The target is a DUF5678 domain-containing protein.

Target sequence: MYDNNKQLERMPINLRDQILKSQISYYQGLICKHQQNVEIYLNQPVGIGEHPDVMAAIESQLDEISKAHERIEVINHYFLNR

Starting minibinder: MNRSSRRQIRRKLIRLLKRLLRELIKLLKDEKEGDEEELKALAQILQIIVRFLMELLREETERTLSELS

Predicted starting complex, target first:
Amino acid sequence: MYDNNKQLERMPINLRDQILKSQISYYQGLICKHQQNVEIYLNQPVGIGEHPDVMAAIESQLDEISKAHERIEVINHYFLNR
Amino acid sequence: MNRSSRRQIRRKLIRLLKRLLRELIKLLKDEKEGDEEELKALAQILQIIVRFLMELLREETERTLSELS
């Protein structure tokens, strides 16, 4: 079944692009989710000096955004040469 | 300026804004309660910068997705 092994090594470009697009879309979805959480925290009526837990929550959401963005960067750098 | 240089500048801007946001959060955590107007102004600046960063991230991702056609 040598011919079947060659087909696996030469994945069609449409399938490769679908996989990469799906992964980027997934991480973009995570970014959007965490961005919405940041917007919620920023729109709350707050005395900043009395709500350090709101600032910690924003920082946590920004860390999650940064992590998901790094994964998109990996796809760009190693799979798209960008 | 070519496409690769423009993309590199946008990525550098994203990194800069992430660092700026972290520093602004530190300032807001360290501020005393006694100057409410200054704290409100800092929070408004933070909000503007967060929204700008989120727009840059969304635009970069949408461009990458469009190039995968």
């Amino acid at each position: 079944m040598y011919d079947n092994n060659k087909q696996l090594e030469r994945m069609p470009i449409n399938l490769r692009d679908q996989i990469l697009k799906s992964q980027i879309s997934y991480y973009q979805g995570l970014i959007c989710k965490h961005q919405q959480n940041v917007e919620i925290y920023l729109n709350q009526p707050v005395g900043i000096g009395e709500h350090p837990d709101v600032m910690a929550a924003i920082e946590s959401q920004l860390d999650e955004i940064s992590k998901a963005h790094e994964r998109i960067e990996v796809i760009n750098h190693y799979f798209l040469n960008r | 300026m070519n496409r690769s240089s423009r993309r590199q500048i946008r990525r550098k801007l994203i990194r800069l804004l992430k660092r700026l946001l972290r520093e602004l959060i530190k300032l807001l955590k360290d501020e005393k309660e006694g100057d409410e107007e200054e704290l409100k102004a800092l929070a408004q600046i933070l909000q503007i910068i967060v929204r700008f960063l989120m727009e840059l991230l969304r635009e970069e991702t949408e461009r990458t997705l469009s190039e995968l056609s």

All structures and changes in binding below come from computation, with nothing measured.

## Lys29Leu

Binder Lys29, on helix 1, forms a salt bridge with target Glu59. With leucine there, computed binding goes down, and no reliable pose emerges. Leucine cannot pair with a carboxylate, so the lost bridge is a plausible cause.

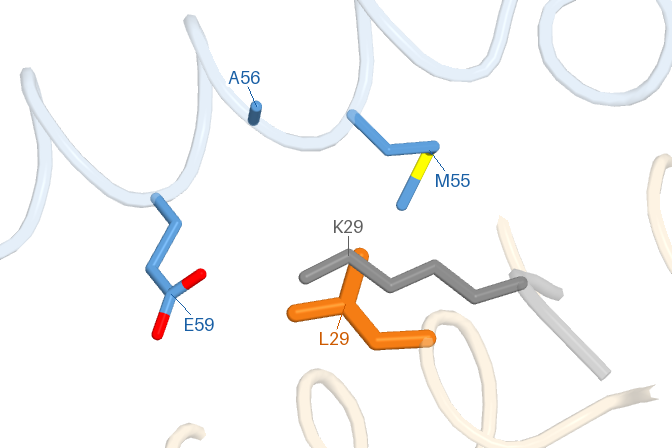
Lys29Leu near target Met55, Ala56 and Glu59, with the old side chain gray, the new one orange and target residues blue. Only one of the repeated predictions is pictured each time, with dashes for its possible hydrogen bonds; the text counts only contacts that most of the models share.

## Leu46Lys

Leu46, on binder helix 2, only grazes target Met55. The modelled interaction gets much weaker, leaving the binder's placement uncertain. Lysine probably puts a charge in hydrophobic surroundings, which can be costly even where the original contact is light.

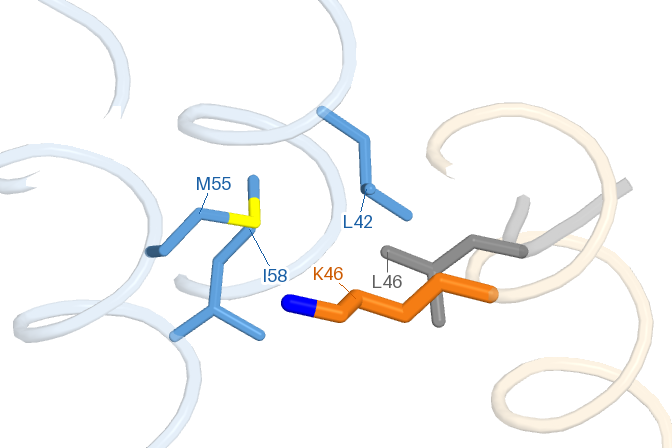
Leu46Lys beside target Leu42, Met55 and Ile58.

## Arg7Asp/Ile14Gln

Binder Arg7 sits near the like-charged target Arg82, while Ile14 packs against target His69. Computed binding drops, without a dependable pose. Any relief of charge repulsion may be outweighed by making position 14 polar, though the two effects cannot be separated.

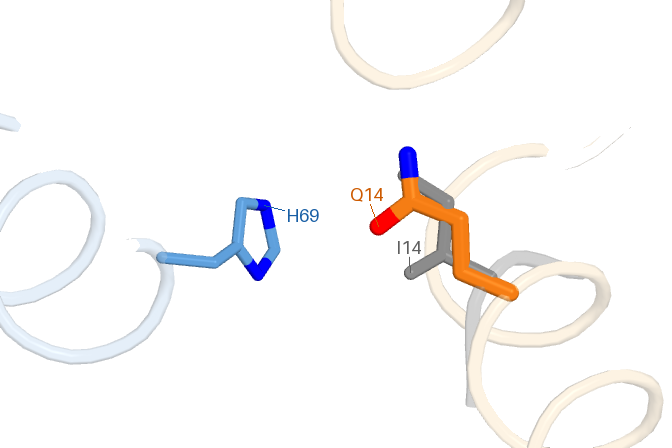
Ile14Gln by target His69, with the mutant overlaid on the earlier pose.

## Arg7Ala/Leu57Ala

This mutant trims Arg7, the neighbor of target Arg82, and Leu57, which rests on target His69. The modelled interaction weakens sharply, and no convincing pose is found. Removing leucine's bulk could leave a cavity, but Arg7Ala may contribute too.

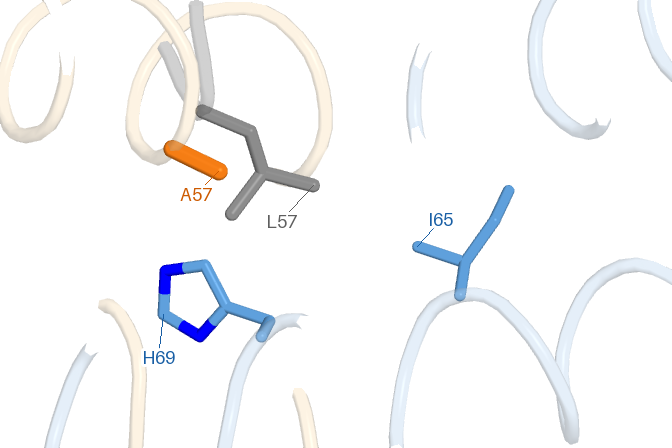
Leu57Ala near target Ile65 and His69.

## Lys18Asn/Leu68His

Binder Lys18 hydrogen-bonds to target Ser66 and His69, and Leu68 lies against target Lys21 and Leu80. Computed binding falls and the pose is unresolved. Asparagine may be too short for lysine's partners, and histidine may be too polar to replace leucine.

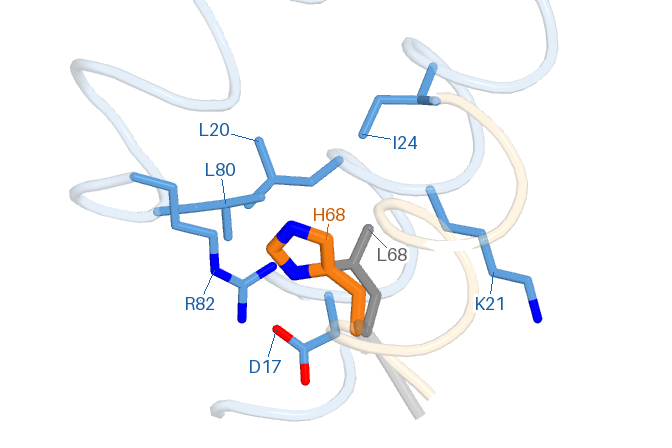
Leu68His overlaid on the earlier pose, among target Asp17, Leu20, Lys21, Ile24, Leu80 and Arg82.

## Ile14Gln/Lys29Ile

In the incumbent, still the starting design, Ile14 touches target His69 and Lys29 pairs with target Glu59. The result is a weaker modelled interaction with no trustworthy pose. Both positions have featured in earlier losses, suggesting that hydrophobicity at 14, charge at 29, or both are useful.

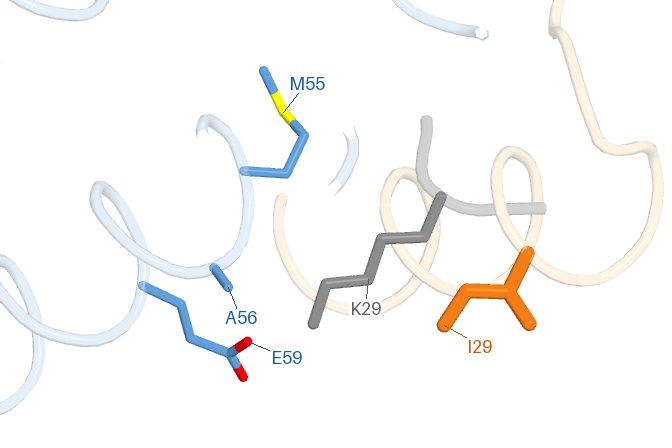
Lys29Ile overlaid on the earlier pose, near target Met55, Ala56 and Glu59.

## Arg11Lys/Ile14Met

Binder Arg11 brushes target Asn76 and Arg82, and Ile14 sits on target His69. Computed binding goes up, making this the incumbent. The pose shifts: Met14 packs on target Ile65 and Ser66, while Lys11 has no consistent partner. Methionine's flexible, nonpolar reach may suit that patch, although neither mutation is tested alone.

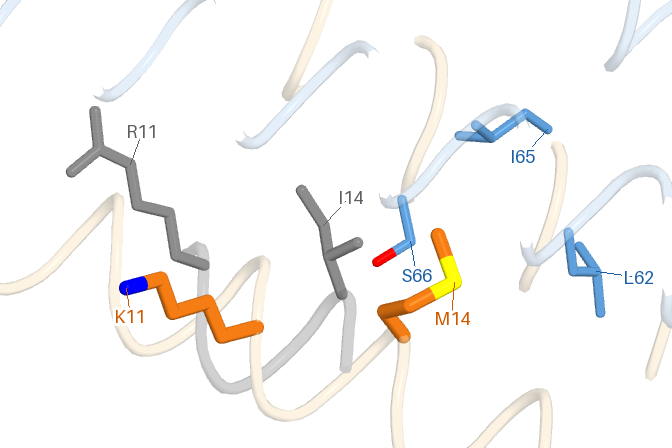
Arg11Lys/Ile14Met with target Leu62, Ile65 and Ser66, the old binder superposed on the new pose.

## Thr61Gln/Thr64Gly

Both threonines on helix 2 make hydrogen bonds, Thr61 to target Gln28 and Thr64 to target Asn76 and Arg82. Computed binding falls steeply, and the mutant cannot be placed with confidence. Glycine removes a hydroxyl and tends to destabilize helices, while glutamine may fit poorly against Gln28.

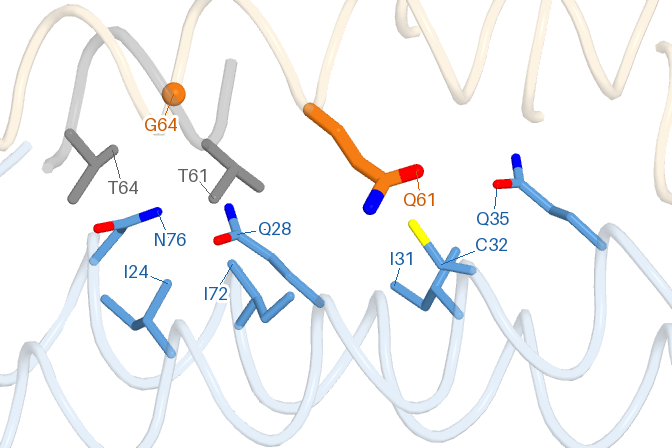
Thr61Gln/Thr64Gly among target Ile24, Gln28, Ile31, Cys32, Gln35, Ile72 and Asn76.

## Leu68Ile

Near the binder's C-terminus, Leu68 contacts target Lys21 and Leu80. This single mutation strengthens the modelled interaction and is carried forward. Ile68 keeps both partners and adds target Asp17 and Leu20, so its different branching appears to fit the surface better while staying nonpolar.

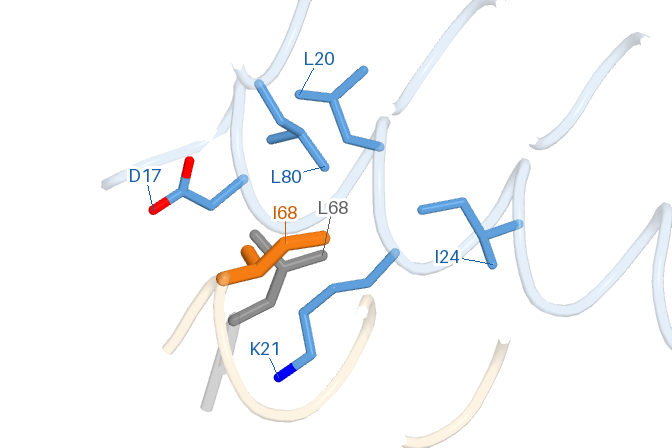
Leu68Ile against target Asp17, Leu20, Lys21, Ile24 and Leu80.

## Arg10Ile/Leu21Ile

Binder Arg10 hydrogen-bonds to target His69 and forms a salt bridge with Glu73, while Leu21 packs on target Met55, Ile58 and Glu59. Up goes computed binding, and both mutations join the incumbent. In a shifted pose, Ile10 rests on His69, Ile21 retains Met55 and Glu59, and binder Lys11 now bridges to Glu73. The pair may help by covering His69 with a nonpolar group while a neighbor supplies the charge.

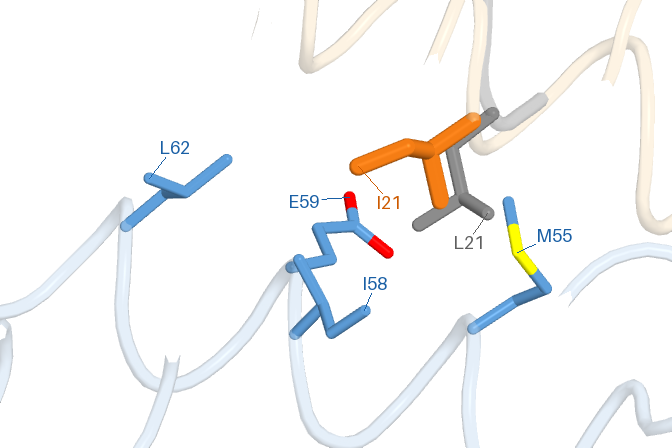
Leu21Ile with target Met55, Ile58, Glu59 and Leu62, the old binder superposed on the new pose.

## Val50Asn

Val50, midway along binder helix 2, packs against target Leu42. The modelled interaction becomes far weaker. Asn50 contacts target Val38 instead, the pose moves, and the Lys11 bridge to target Glu73 disappears. An amide probably pays to shed water here without finding a polar partner.

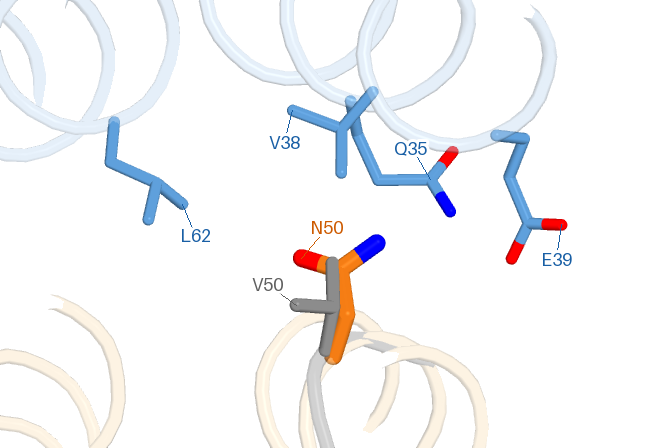
Val50Asn near target Gln35, Val38, Glu39 and Leu62, the old binder superposed on the new pose.

## Ile25Arg

Binder Ile25 covers target Met55 and Ala56. With arginine, computed binding goes down. Arg25 makes a salt bridge with target Glu59, but binder Arg22 loses its own. The mutant seems to give up hydrophobic packing merely to exchange one bridge for another.

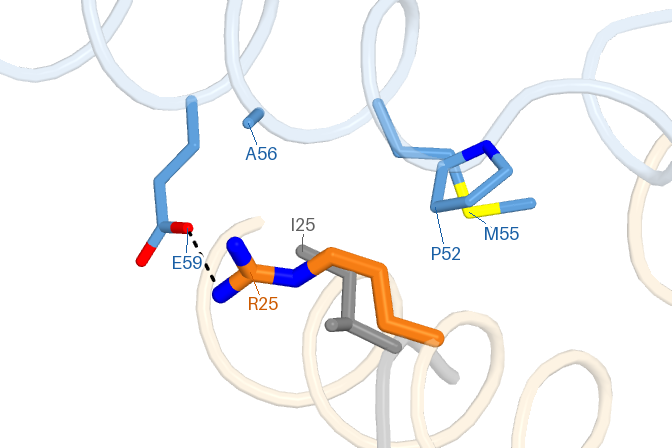
Ile25Arg beside target Pro52, Met55, Ala56 and Glu59.

## Lys26Glu/Leu28Ala

Binder Lys26 has no regular partner, and Leu28 lies on target Gly49 and Pro52. Computed binding is essentially unchanged, so the incumbent stays. Glu26 remains out of contact and Ala28 still reaches Pro52, suggesting that this edge tolerates a smaller side chain.

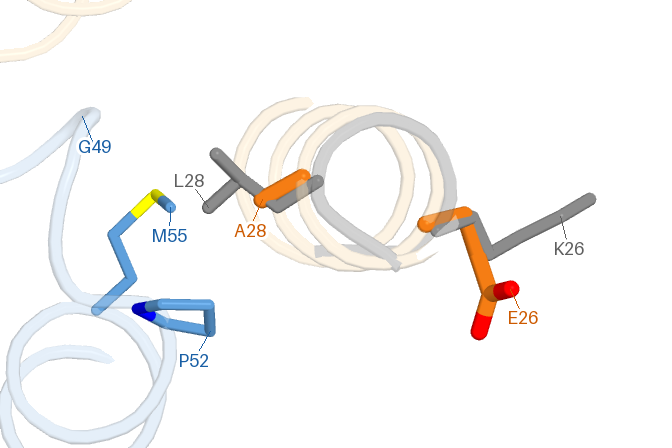
Lys26Glu/Leu28Ala with target Gly49, Pro52 and Met55.

## Leu24Ile/Thr61Ile

Binder Leu24 touches target Met55, and Thr61 both packs on and hydrogen-bonds to target Gln28. The modelled interaction holds about level, and neither mutation is kept. The pose shifts, with Ile24 still on Met55 and Ile61 against Gln28 and target Ile72. Added packing may offset the lost hydrogen bond.

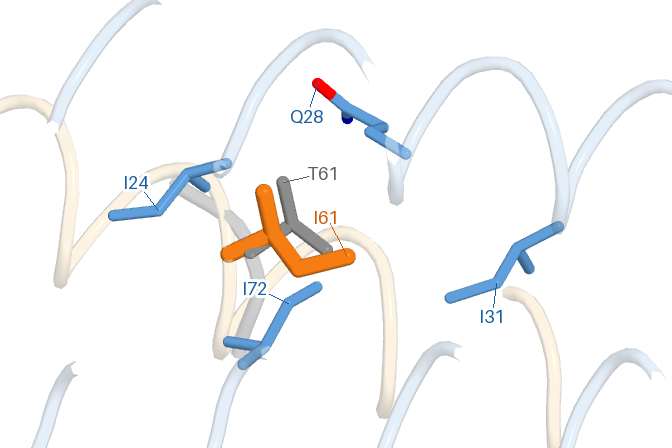
Thr61Ile among target Ile24, Gln28, Ile31 and Ile72, the old binder superposed on the new pose.

## Arg7Lys/Ile68Thr

In the incumbent, Arg7 lies against target His69 and Asn76, and Ile68 against target Lys21, Ile24 and Ser25. Computed binding declines. Lys7 moves to target Glu73, binder Lys11 loses its bridge there, and Thr68 makes no lasting contact. Threonine may be too small and polar, though either mutation could be responsible.

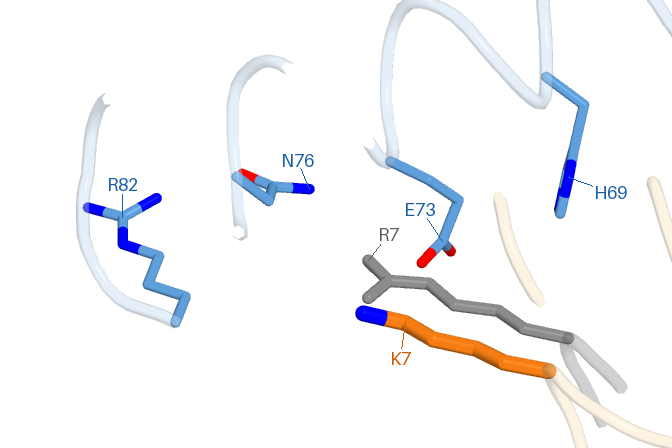
Arg7Lys near target His69, Glu73, Asn76 and Arg82.

## Asn2Ser/Leu17Met

Asn2, in the binder's N-terminal loop, has no stable target contact, while Leu17 packs on target Leu62. The modelled interaction gets much weaker. Yet Ser2 stays free and Met17 still touches Leu62, with only minor rearrangements elsewhere. The contacts do not explain a loss this large.

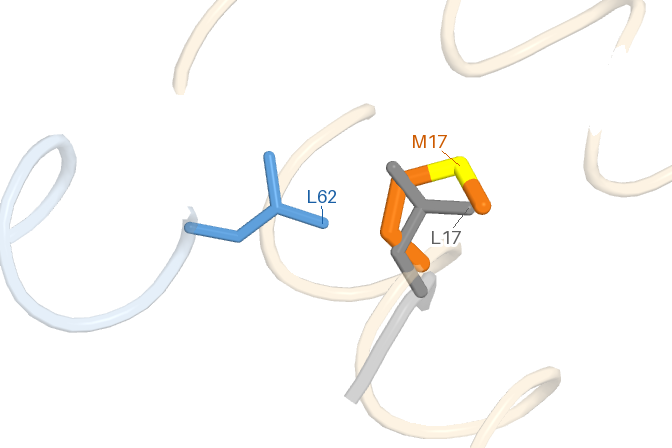
Leu17Met against target Leu62.

## Met14Leu/Met54Lys

Binder Met14 sits on target Ile65 and Ser66, and Met54 packs on target Gln35 and Val38, with a backbone hydrogen bond to Gln35. Computed binding drops a long way. Leu14 keeps both partners, whereas Lys54 only skims Gln35 and target Glu39, and nearby binder Arg51 and Leu57 lose contacts. That points to the charge at 54, without proving it.

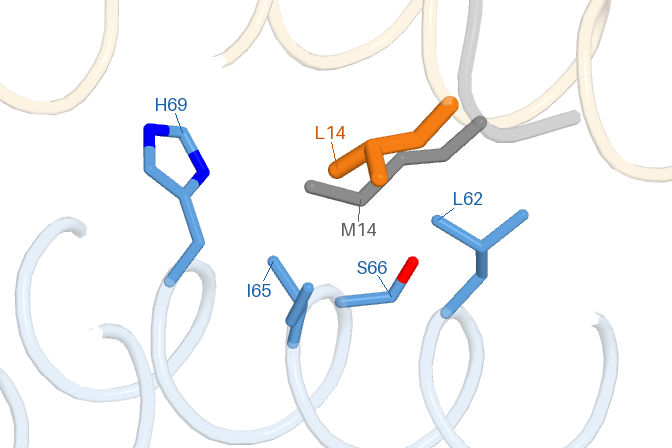
Met14Leu beside target Leu62, Ile65, Ser66 and His69.

## The resulting design

The best design overall carries Arg10Ile/Arg11Lys/Ile14Met/Leu21Ile/Leu68Ile. Its modelled interaction is far stronger than the starting design's, with a confidently predicted interface.

Final sequence: MNRSSRRQIIKKLMRLLKRLIRELIKLLKDEKEGDEEELKALAQILQIIVRFLMELLREETERTLSEIS

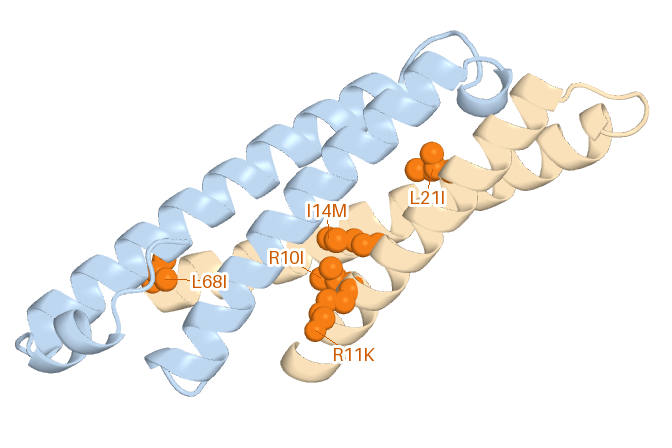
The final complex, with the target pale blue, the binder pale orange and side chains that differ from the start as orange spheres.

## What this target wants

The predictions favor two helices presenting a largely nonpolar face. On binder helix 1, that means Ile10 on target His69, Met14 on Ile65 and Ser66, Leu17 on Leu62, and Ile21, Leu24 and Ile25 around Met55. On helix 2, it means Leu46 on target Met55, Val50 on Leu42, Met54 on Val38, Leu57 on Ile65, and Ile68 by Lys21 and Ile24. Single mutations support hydrophobic side chains at 25, 46 and 50, and isoleucine over leucine at 68. The other preferences are less certain.

Complementary charges flank this face in the model: binder Lys11, Lys18, Arg22 and Arg58 pair with target Glu73, Asp63, Glu59 and Glu39, respectively, and binder Glu67 with target Arg82. Binder positions 26, 28 and 61 appear to allow some variation.

The predictions argue against putting charges or amides on the nonpolar face, even to gain a salt bridge, and against replacing Lys29 with a hydrophobic residue. Mutants that cut Leu57 to alanine or Thr64 to glycine also fare poorly, though each carries a second mutation.